A glutamate stands out on one helical face of the BAR domain of human sorting nexin-9, its charged side chain right beside a largely hydrophobic patch. This face is the target for a series of nanobody variants. All structures and binding effects described here are predicted by computation, and none has been measured.

Target sequence: LVEIEQKCEAVGKFTKAMDDGVKELLTVGQEHWKRCTGPLPKEYQKIGKALQSLATVFSSSGYQGETDLNDAITEAGKTYEEIASLVAEQPKKDLHFLMECNHEYKGFLGCFPDIIGTHKGAIEKVKESDKLVATSKITLQDKQNMVKRVSIMSYALQAEMNHFHSNRIYDYNSVIRLYLEQQVQFYETIAEKLRQALSRFPVM

Starting nanobody: QLQLVESGGGLVQAGGSMRLSCAASGSIRFYYMGWHRQAPGKQRELVAAILFDSAGYDDSVKGRFTISRDNTKNTVYLQMNSLKVEDTAVYYCARWDAEEGQWAYWGQGTQVTVSS

The predicted pose of the binder on its target:
């Protein structure tokens, strides 16, 4: 009984802590999604537009010999507008799947408070049964049936927690791997675009 | 109100197999479901419980009985193999009621008789 109670408490603590962690990741991820689809692309667009405007000003000078620079600045500006588009589309490629996984686990974790309460109630009835047998309010067989009930139900819970842990290890490994793979690809694409823009500016 | 209806009982020879079904009128997904039995002259006892797809069993039926469920049909099953005369009982399906702290929503039961 003590072991059953300790295992039940461990499940309750873990599922509560995981529920808190999943909810926090959902909140942070939703906020990041909003920034990627609104403010962040706009900031890149502003840099891009400012560079292109500067190139237009330089071109209006009438000075011969600056065409290569002005073209390079124009292309750098366009590069930043392309980066803005990449930023806006990136959450669909990576963050979406991580958030979807967390939404599913949030839903599943929401059922654990009632399950843990069921176990705590059944355990407390077994603890009370010793006193009830001693005062002849219930039989020894009644107590034995209460103990059997807790044991059967606790075994089912522990087997389910083994499945839950196995599933979450697989799911989170898979979804975080996907997220990081897409993040690497995202930054490599940006780095290549910036290198192409940089190549138009010779060392002088 | 949740209603549970058991079926599949009957007469079977010792060593034989039988499958009981428990059809629920509502959701069973997030609840403990249990199969109980009451032999003549004895108290009703839990023999198997299921939470999601994970199960626990009384020692007297381990390895011989399997509890399972089908969420799309709201149905719980008890596959009983290697049946013994001692398994003769009325079998009941129930859902745990967390508010009352006990099994509730009992079916009417289905008789299983194992002959030698």
């Amino acid at each position: 009984l003590v072991e059953i109670e300790q295992k039940c408490e461990a499940v309750g603590k873990f599922t509560k802590a995981m529920d808190d962690g999943v909810k926090e990741l959902l909140t942070v991820g939703q906020e990041h999604w909003k920034r990627c689809t609104g403010p962040l692309p706009k900031e890149y667009q502003k840099i891009g537009k400012a560079l292109q405007s500067l190139a237009t000003v330089f071109s209006s000078s009438g000075y011969q010999g600056e065409t290569d620079l002005n073209d390079a600045i124009t292309e750098a500006g366009k590069t930043y507008e392309e980066i803005a588009s990449l930023v806006a589309e990136q959450p669909k490629k990576d963050l979406h799947f991580l958030m979807e996984c967390n939404h599913e686990y949030k839903g599943f974790l929401g059922c654990f408070p009632d399950i843990i309460g069921t176990h705590k109630g059944a355990i407390e009835k077994v603890k009370e049964s010793d006193k009830l047998v001693a005062t002849s309010k219930i039989t020894l067989q009644d107590k034995q049936n209460m103990v059997k009930r807790v044991s059967i139900m606790s075994y089912a819970l522990q087997a389910e927690m083994n499945h839950f842990h196995s599933n979450r290890i697989y799911d989170y490994n898979s979804v975080i791997r996907l997220y990081l793979e897409q993040q690497v690809q995202f930054y490599e694409t940006i780095a290549e675009k910036l290198r192409q823009a940089l190549s138009r500016f010779p060392v002088m | 109100q949740l209603q549970l209806v058991e079926s599949g009982g009957g007469l079977v020879q010792a060593g034989g197999s039988m499958r009981l079904s428990c059809a629920a009128s509502g959701s069973i997904r997030f609840y403990y479901m249990g199969w109980h039995r009451q032999a003549p002259g004895k108290q009703r006892e839990l023999v198997a419980a299921i939470l999601f797809d994970s199960a626990g069993y009384d020692d007297s039926v381990k390895g011989r009985f399997t509890i399972s469920r089908d969420n799309t049909k709201n149905t719980v099953y008890l596959q009983m193999n290697s049946l013994k005369v001692e398994d003769t009982a009325v079998y009941y399906c129930a859902r745990w009621d967390a508010e009352e702290g006990q099994w509730a929503y009992w079916g009417q039961g289905t008789q299983v008789t194992v002959s030698s």

Residues are numbered sequentially along each chain, not by an antibody scheme, and the target's glutamate is Glu160. Each mutant is made from, and compared with, the parent, meaning the best design so far. All swaps are in the binder.

## Mutant 1: position 102

The first mutant has glutamate in place of Gln102, a CDR3 residue that only grazes target Lys125. It outperforms the starting design in silico and becomes the parent. Glu102 forms salt bridges with target Lys125 and Arg149, so the gain probably comes from setting a negative charge beside these basic residues.

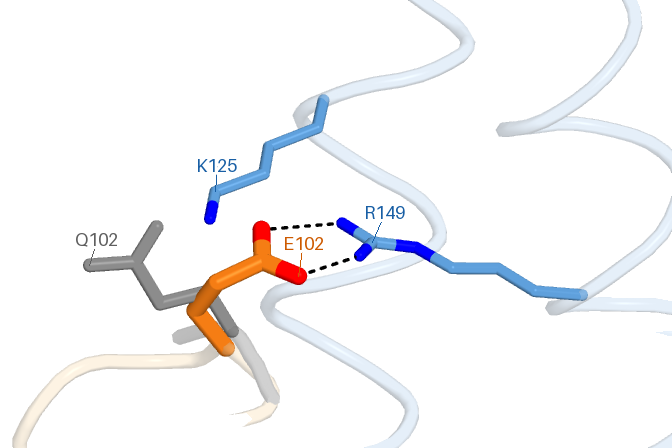
Glutamate (orange) in place of Gln102 (gray), with target Lys125 and Arg149 (blue). Dashes in these pictures mark polar contacts in a single prediction; the discussion ignores those that don't recur across predictions.

## Mutant 2: position 54

Glycine goes in place of Ser54 in CDR2, which rests against target Ala159 and Glu160 and hydrogen-bonds to the latter. Computed binding goes up slightly, and the swap is kept. The binder's backbone now bonds to Glu160 at Asp53 and Gly54, although Glu102 loses its bridge to target Lys125. Glycine's flexibility may help the loop present its backbone to the carboxylate.

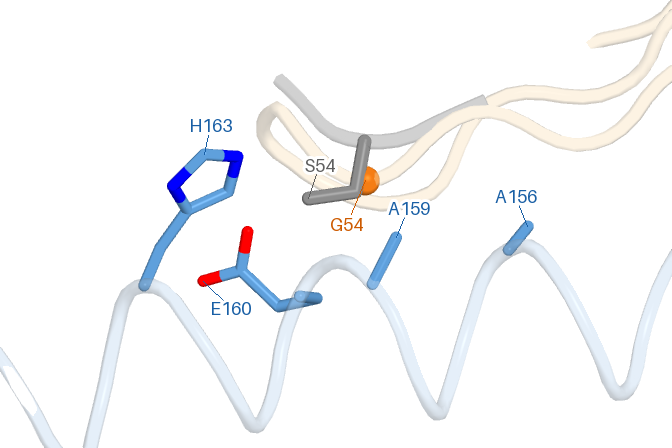
Glycine in place of Ser54, with target Ala159, Glu160 and His163.

## Mutant 3: position 32

Phenylalanine in place of Tyr32 alters a CDR1 residue that lies against target His119 and Met153, hydrogen-bonding to the histidine and to the methionine's backbone. The mutant ranks lower, so tyrosine stays. The new ring contacts target Thr118 and Met153 but makes neither bond, which suggests that a hydrogen-bonding group is useful here.

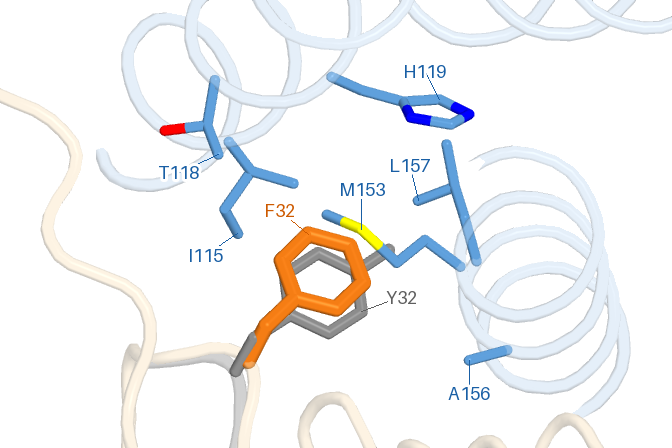
Phenylalanine in place of Tyr32, with target Thr118, His119 and Met153.

## Mutant 4: position 98

Serine is tried in place of Ala98, a CDR3 residue that brushes target Thr118. Computed binding is essentially unchanged, and the parent stands. Serine only skims target Asp114 and Thr118, and the bridge from binder Glu102 to target Lys125 returns without evident benefit.

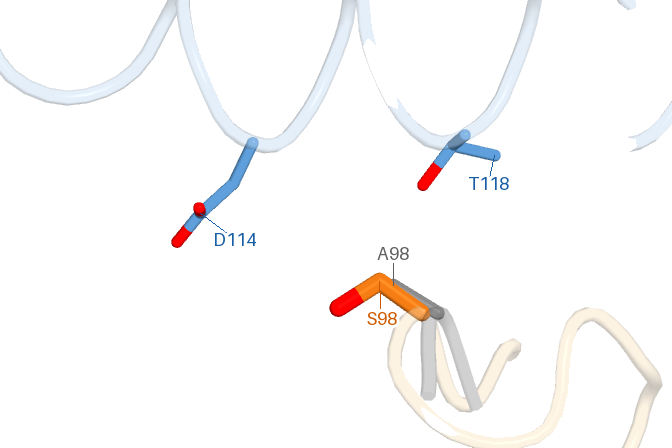
Serine in place of Ala98, with target Asp114 and Thr118.

## Mutant 5: position 51

This mutant has isoleucine in place of Leu51, which nestles against target Ile115 and Leu157 from CDR2. It ranks about level with the parent and is not kept. Isoleucine meets target Ile115 and Ala156, apparently an even exchange of hydrophobic contact.

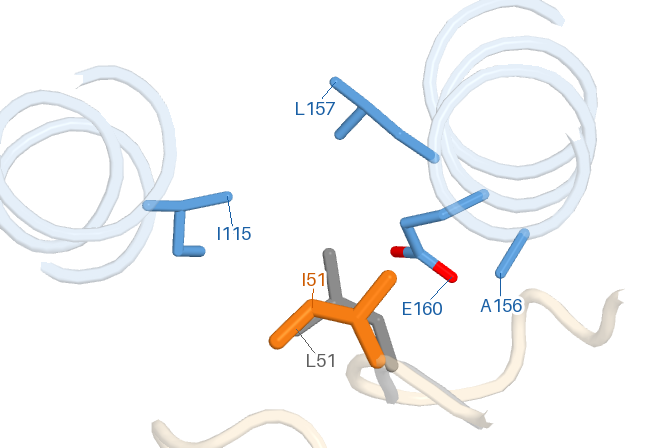
Isoleucine in place of Leu51, with target Ile115, Ala156 and Leu157.

## Mutant 6: positions 51, 52 and 101

Isoleucine in place of Leu51 now comes with isoleucine in place of Phe52 and asparagine in place of Gly101. In the parent, Leu51 touches target Ile115 and Leu157, Phe52 touches target Phe108, Cys111 and Glu160, and the Gly101 backbone bonds to target Lys125. The combination is expected to enhance affinity, and all three swaps pass into the parent.

Ile51 covers target Ile115, Ala156 and Leu157, Ile52 meets target Phe108, Ile115 and Glu160, and Asn101 rests on target Gly121. Elsewhere, binder Phe30 reaches target Phe108 and Glu102 regains target Lys125, while Tyr32 loses its bond to target His119. The paired isoleucines may fit the hydrophobic patch better, but no single swap can be credited, and Ile51 alone makes little difference.

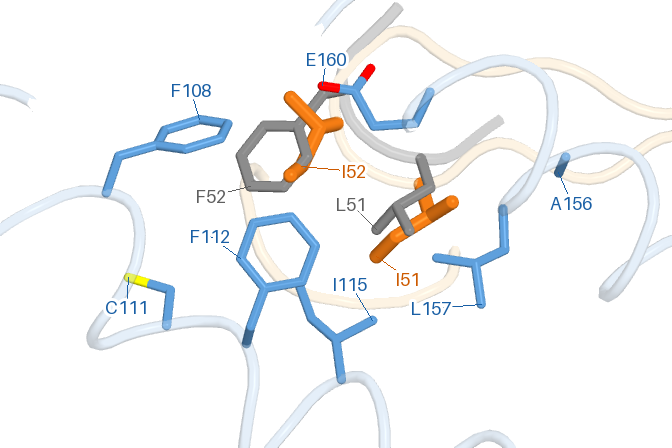
Isoleucines in place of Leu51 and Phe52, with target Phe108, Ile115, Ala156, Leu157 and Glu160.

## Mutant 7: position 56

Tyrosine goes in place of Gly56, a CDR2 residue in faint contact with target Ile152, Tyr155 and Ala156. By the model, this mutant is less likely to bind, and it is set aside. The ring lies on Ile152 and Tyr155, but among other shifts, binder Tyr32 loses its packing against target Thr118 and His119. Making room for the ring may disturb the fit elsewhere.

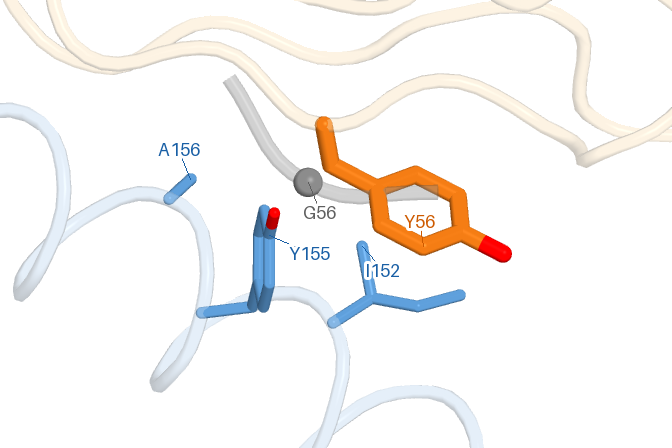
Tyrosine in place of Gly56, with target Ile152, Tyr155 and Ala156.

## Mutant 8: position 98

Next comes proline in place of Ala98, which lightly touches target Thr118. The ranking hardly moves, and alanine remains. Proline makes the same glancing contact, as might be expected at the rim of an interface.

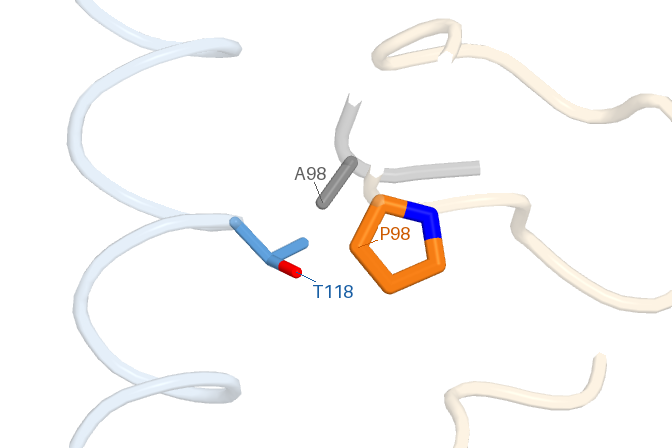
Proline in place of Ala98, with target Thr118.

## Mutant 9: position 56

Glutamate in place of Gly56 changes the residue that skirts target Ile152, Tyr155 and Ala156. Computed binding goes down sharply, and the parent is retained. The model cannot place the nanobody reliably, so contacts offer no explanation. A charged side chain may be hard to accommodate against this mostly nonpolar surface.

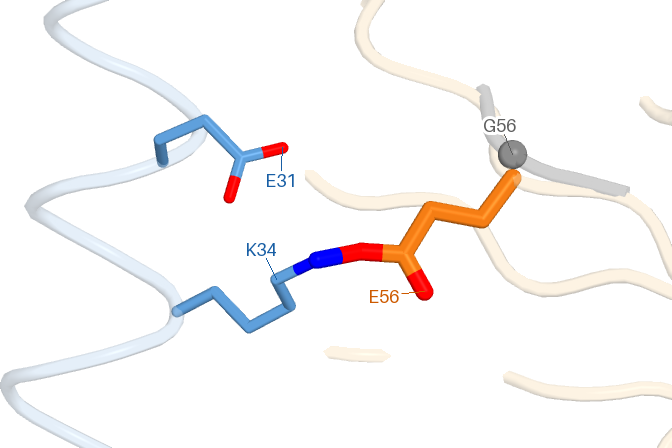
Glutamate in place of Gly56, with the parent laid onto the new pose and target Glu31 and Lys34 drawn.

## Mutant 10: positions 54 to 56

This mutant combines leucine in place of Gly54 with valines in place of Ala55 and Gly56. The parent's Gly54 bonds to target Glu160, while the other two graze the target helix around Tyr155 and Ala156. The mutant underperforms badly in silico and is dropped. No trustworthy pose emerges. Added bulk plausibly crowds the loop, though the swaps cannot be judged separately.

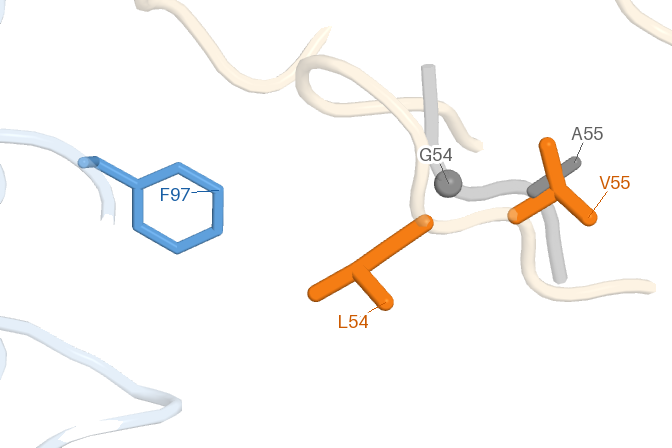
Leucine in place of Gly54 and valine in place of Ala55, with the parent laid onto the new pose and target Phe97 drawn.

## Mutant 11: positions 30, 32 and 54

The swaps are tyrosine in place of Phe30, tryptophan in place of Tyr32 and serine in place of Gly54. On the target, Phe108 and Cys111 meet the first old residue, Thr118, His119 and Met153 the second, and Glu160 the third. Predicted affinity stays about the same, and none is carried forward.

Tyr30 keeps the same partners. Trp32 spreads over the hydrophobic patch and bonds to the backbone of target Ile115, perhaps standing in for tyrosine's backbone bond. Ser54 bonds to target Glu160 and His163. Gains and losses may cancel.

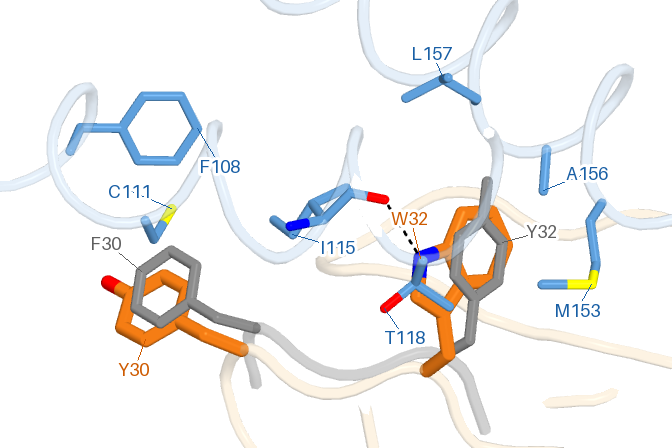
Tyrosine in place of Phe30 and tryptophan in place of Tyr32, with target Phe108, Cys111, Ile115 and Met153.

## Mutant 12: position 98

Threonine stands in place of Ala98, just within reach of target Thr118. Computed binding holds steady, so the parent is unchanged. Thr98 hydrogen-bonds to Thr118, but at the rim such a bond may merely replace one to water.

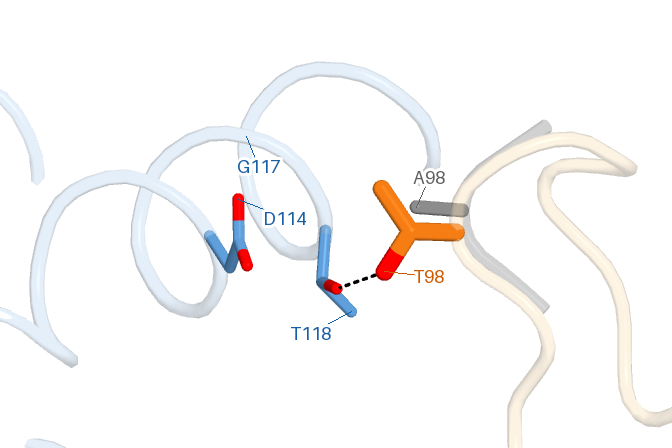
Threonine in place of Ala98, with target Asp114, Gly117 and Thr118.

## Mutant 13: positions 32, 52 and 55

Valine in place of Tyr32 accompanies tyrosine in place of Ile52 and leucine in place of Ala55. Beforehand, Tyr32 contacts target Thr118, His119 and Met153, Ile52 contacts target Phe108, Ile115 and Glu160, and Ala55 brushes target Tyr155, Ala156 and Ala159. The mutant ranks far lower and is discarded. Its placement is too uncertain to interpret, but removing one ring while adding bulk elsewhere may spoil the match in shape.

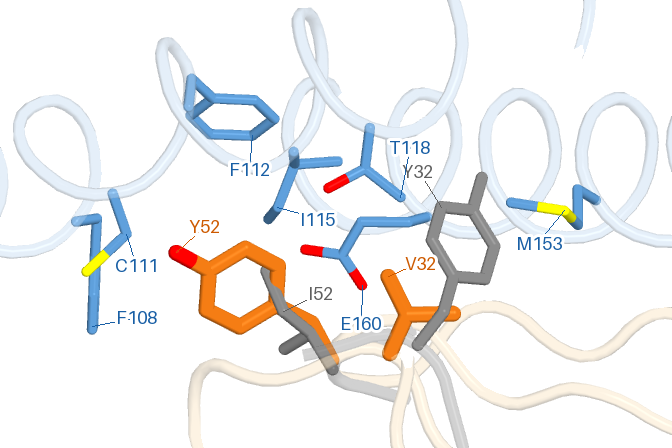
Valine in place of Tyr32 and tyrosine in place of Ile52, with target Phe108, Ile115, Thr118 and Met153.

## Mutant 14: position 54

Methionine goes in place of Gly54, whose backbone bonds to target Glu160. The swap is expected to reduce affinity, and glycine stays. Met54 keeps that bond and leans on target Ala159, Glu160 and His163, yet binder Ile51 loses target Leu157 and binder Ile52 loses target Ile115. The long side chain may ease CDR2 away from the hydrophobic patch.

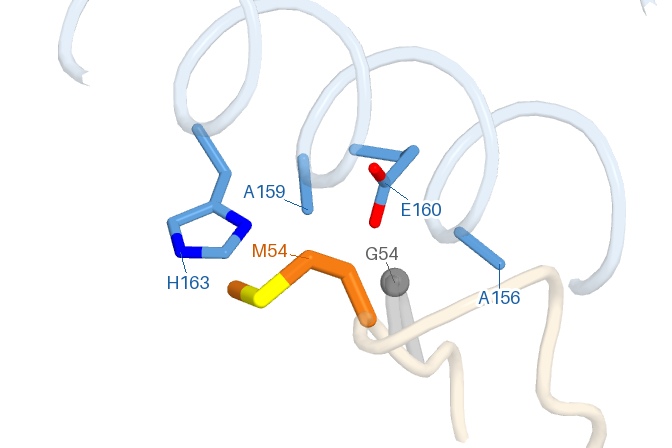
Methionine in place of Gly54, with target Ala159, Glu160 and His163.

## What the target asks of a binder

The best design is mutant 6, carrying Ile51, Ile52, Gly54, Asn101 and Glu102. It ranks far higher than the start, and its interface is predicted with confidence.

Final nanobody: QLQLVESGGGLVQAGGSMRLSCAASGSIRFYYMGWHRQAPGKQRELVAAIIIDGAGYDDSVKGRFTISRDNTKNTVYLQMNSLKVEDTAVYYCARWDAEENEWAYWGQGTQVTVSS

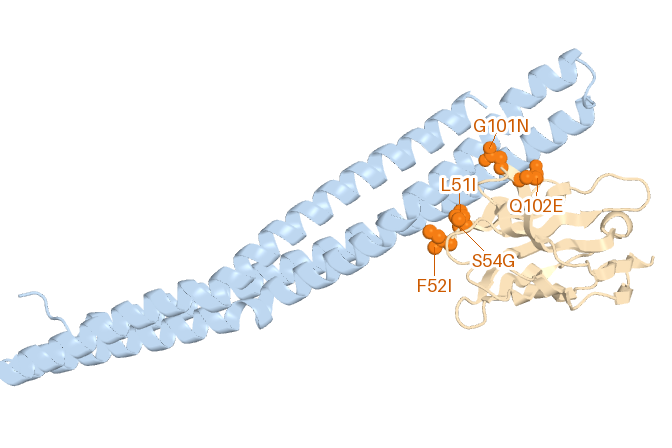
The final complex, with the target pale blue, the binder pale orange and side chains that differ from the start as orange spheres.

The predictions favor hydrophobic side chains at binder positions 30, 51 and 52, covering the target patch around Phe108, Ile115 and Leu157. They also favor an aromatic hydrogen-bond donor at 32 and an acid at 102, facing target Lys125 and Arg149. Binder Trp96 and Leu46 add packing, Gln43 adds hydrogen bonds, and Glu45 and Asp58 pair with target Lys148, though no mutant tests these.

Where CDR2 passes the helix bearing target Glu160, the model prefers small residues: glycine at 54, with serine close behind, and glycine at 56. Position 98 accepts several small side chains without gain. The changes to avoid, by these predictions, are losing the donor at 32, adding bulk at 54 or 56, and placing an acid at 56.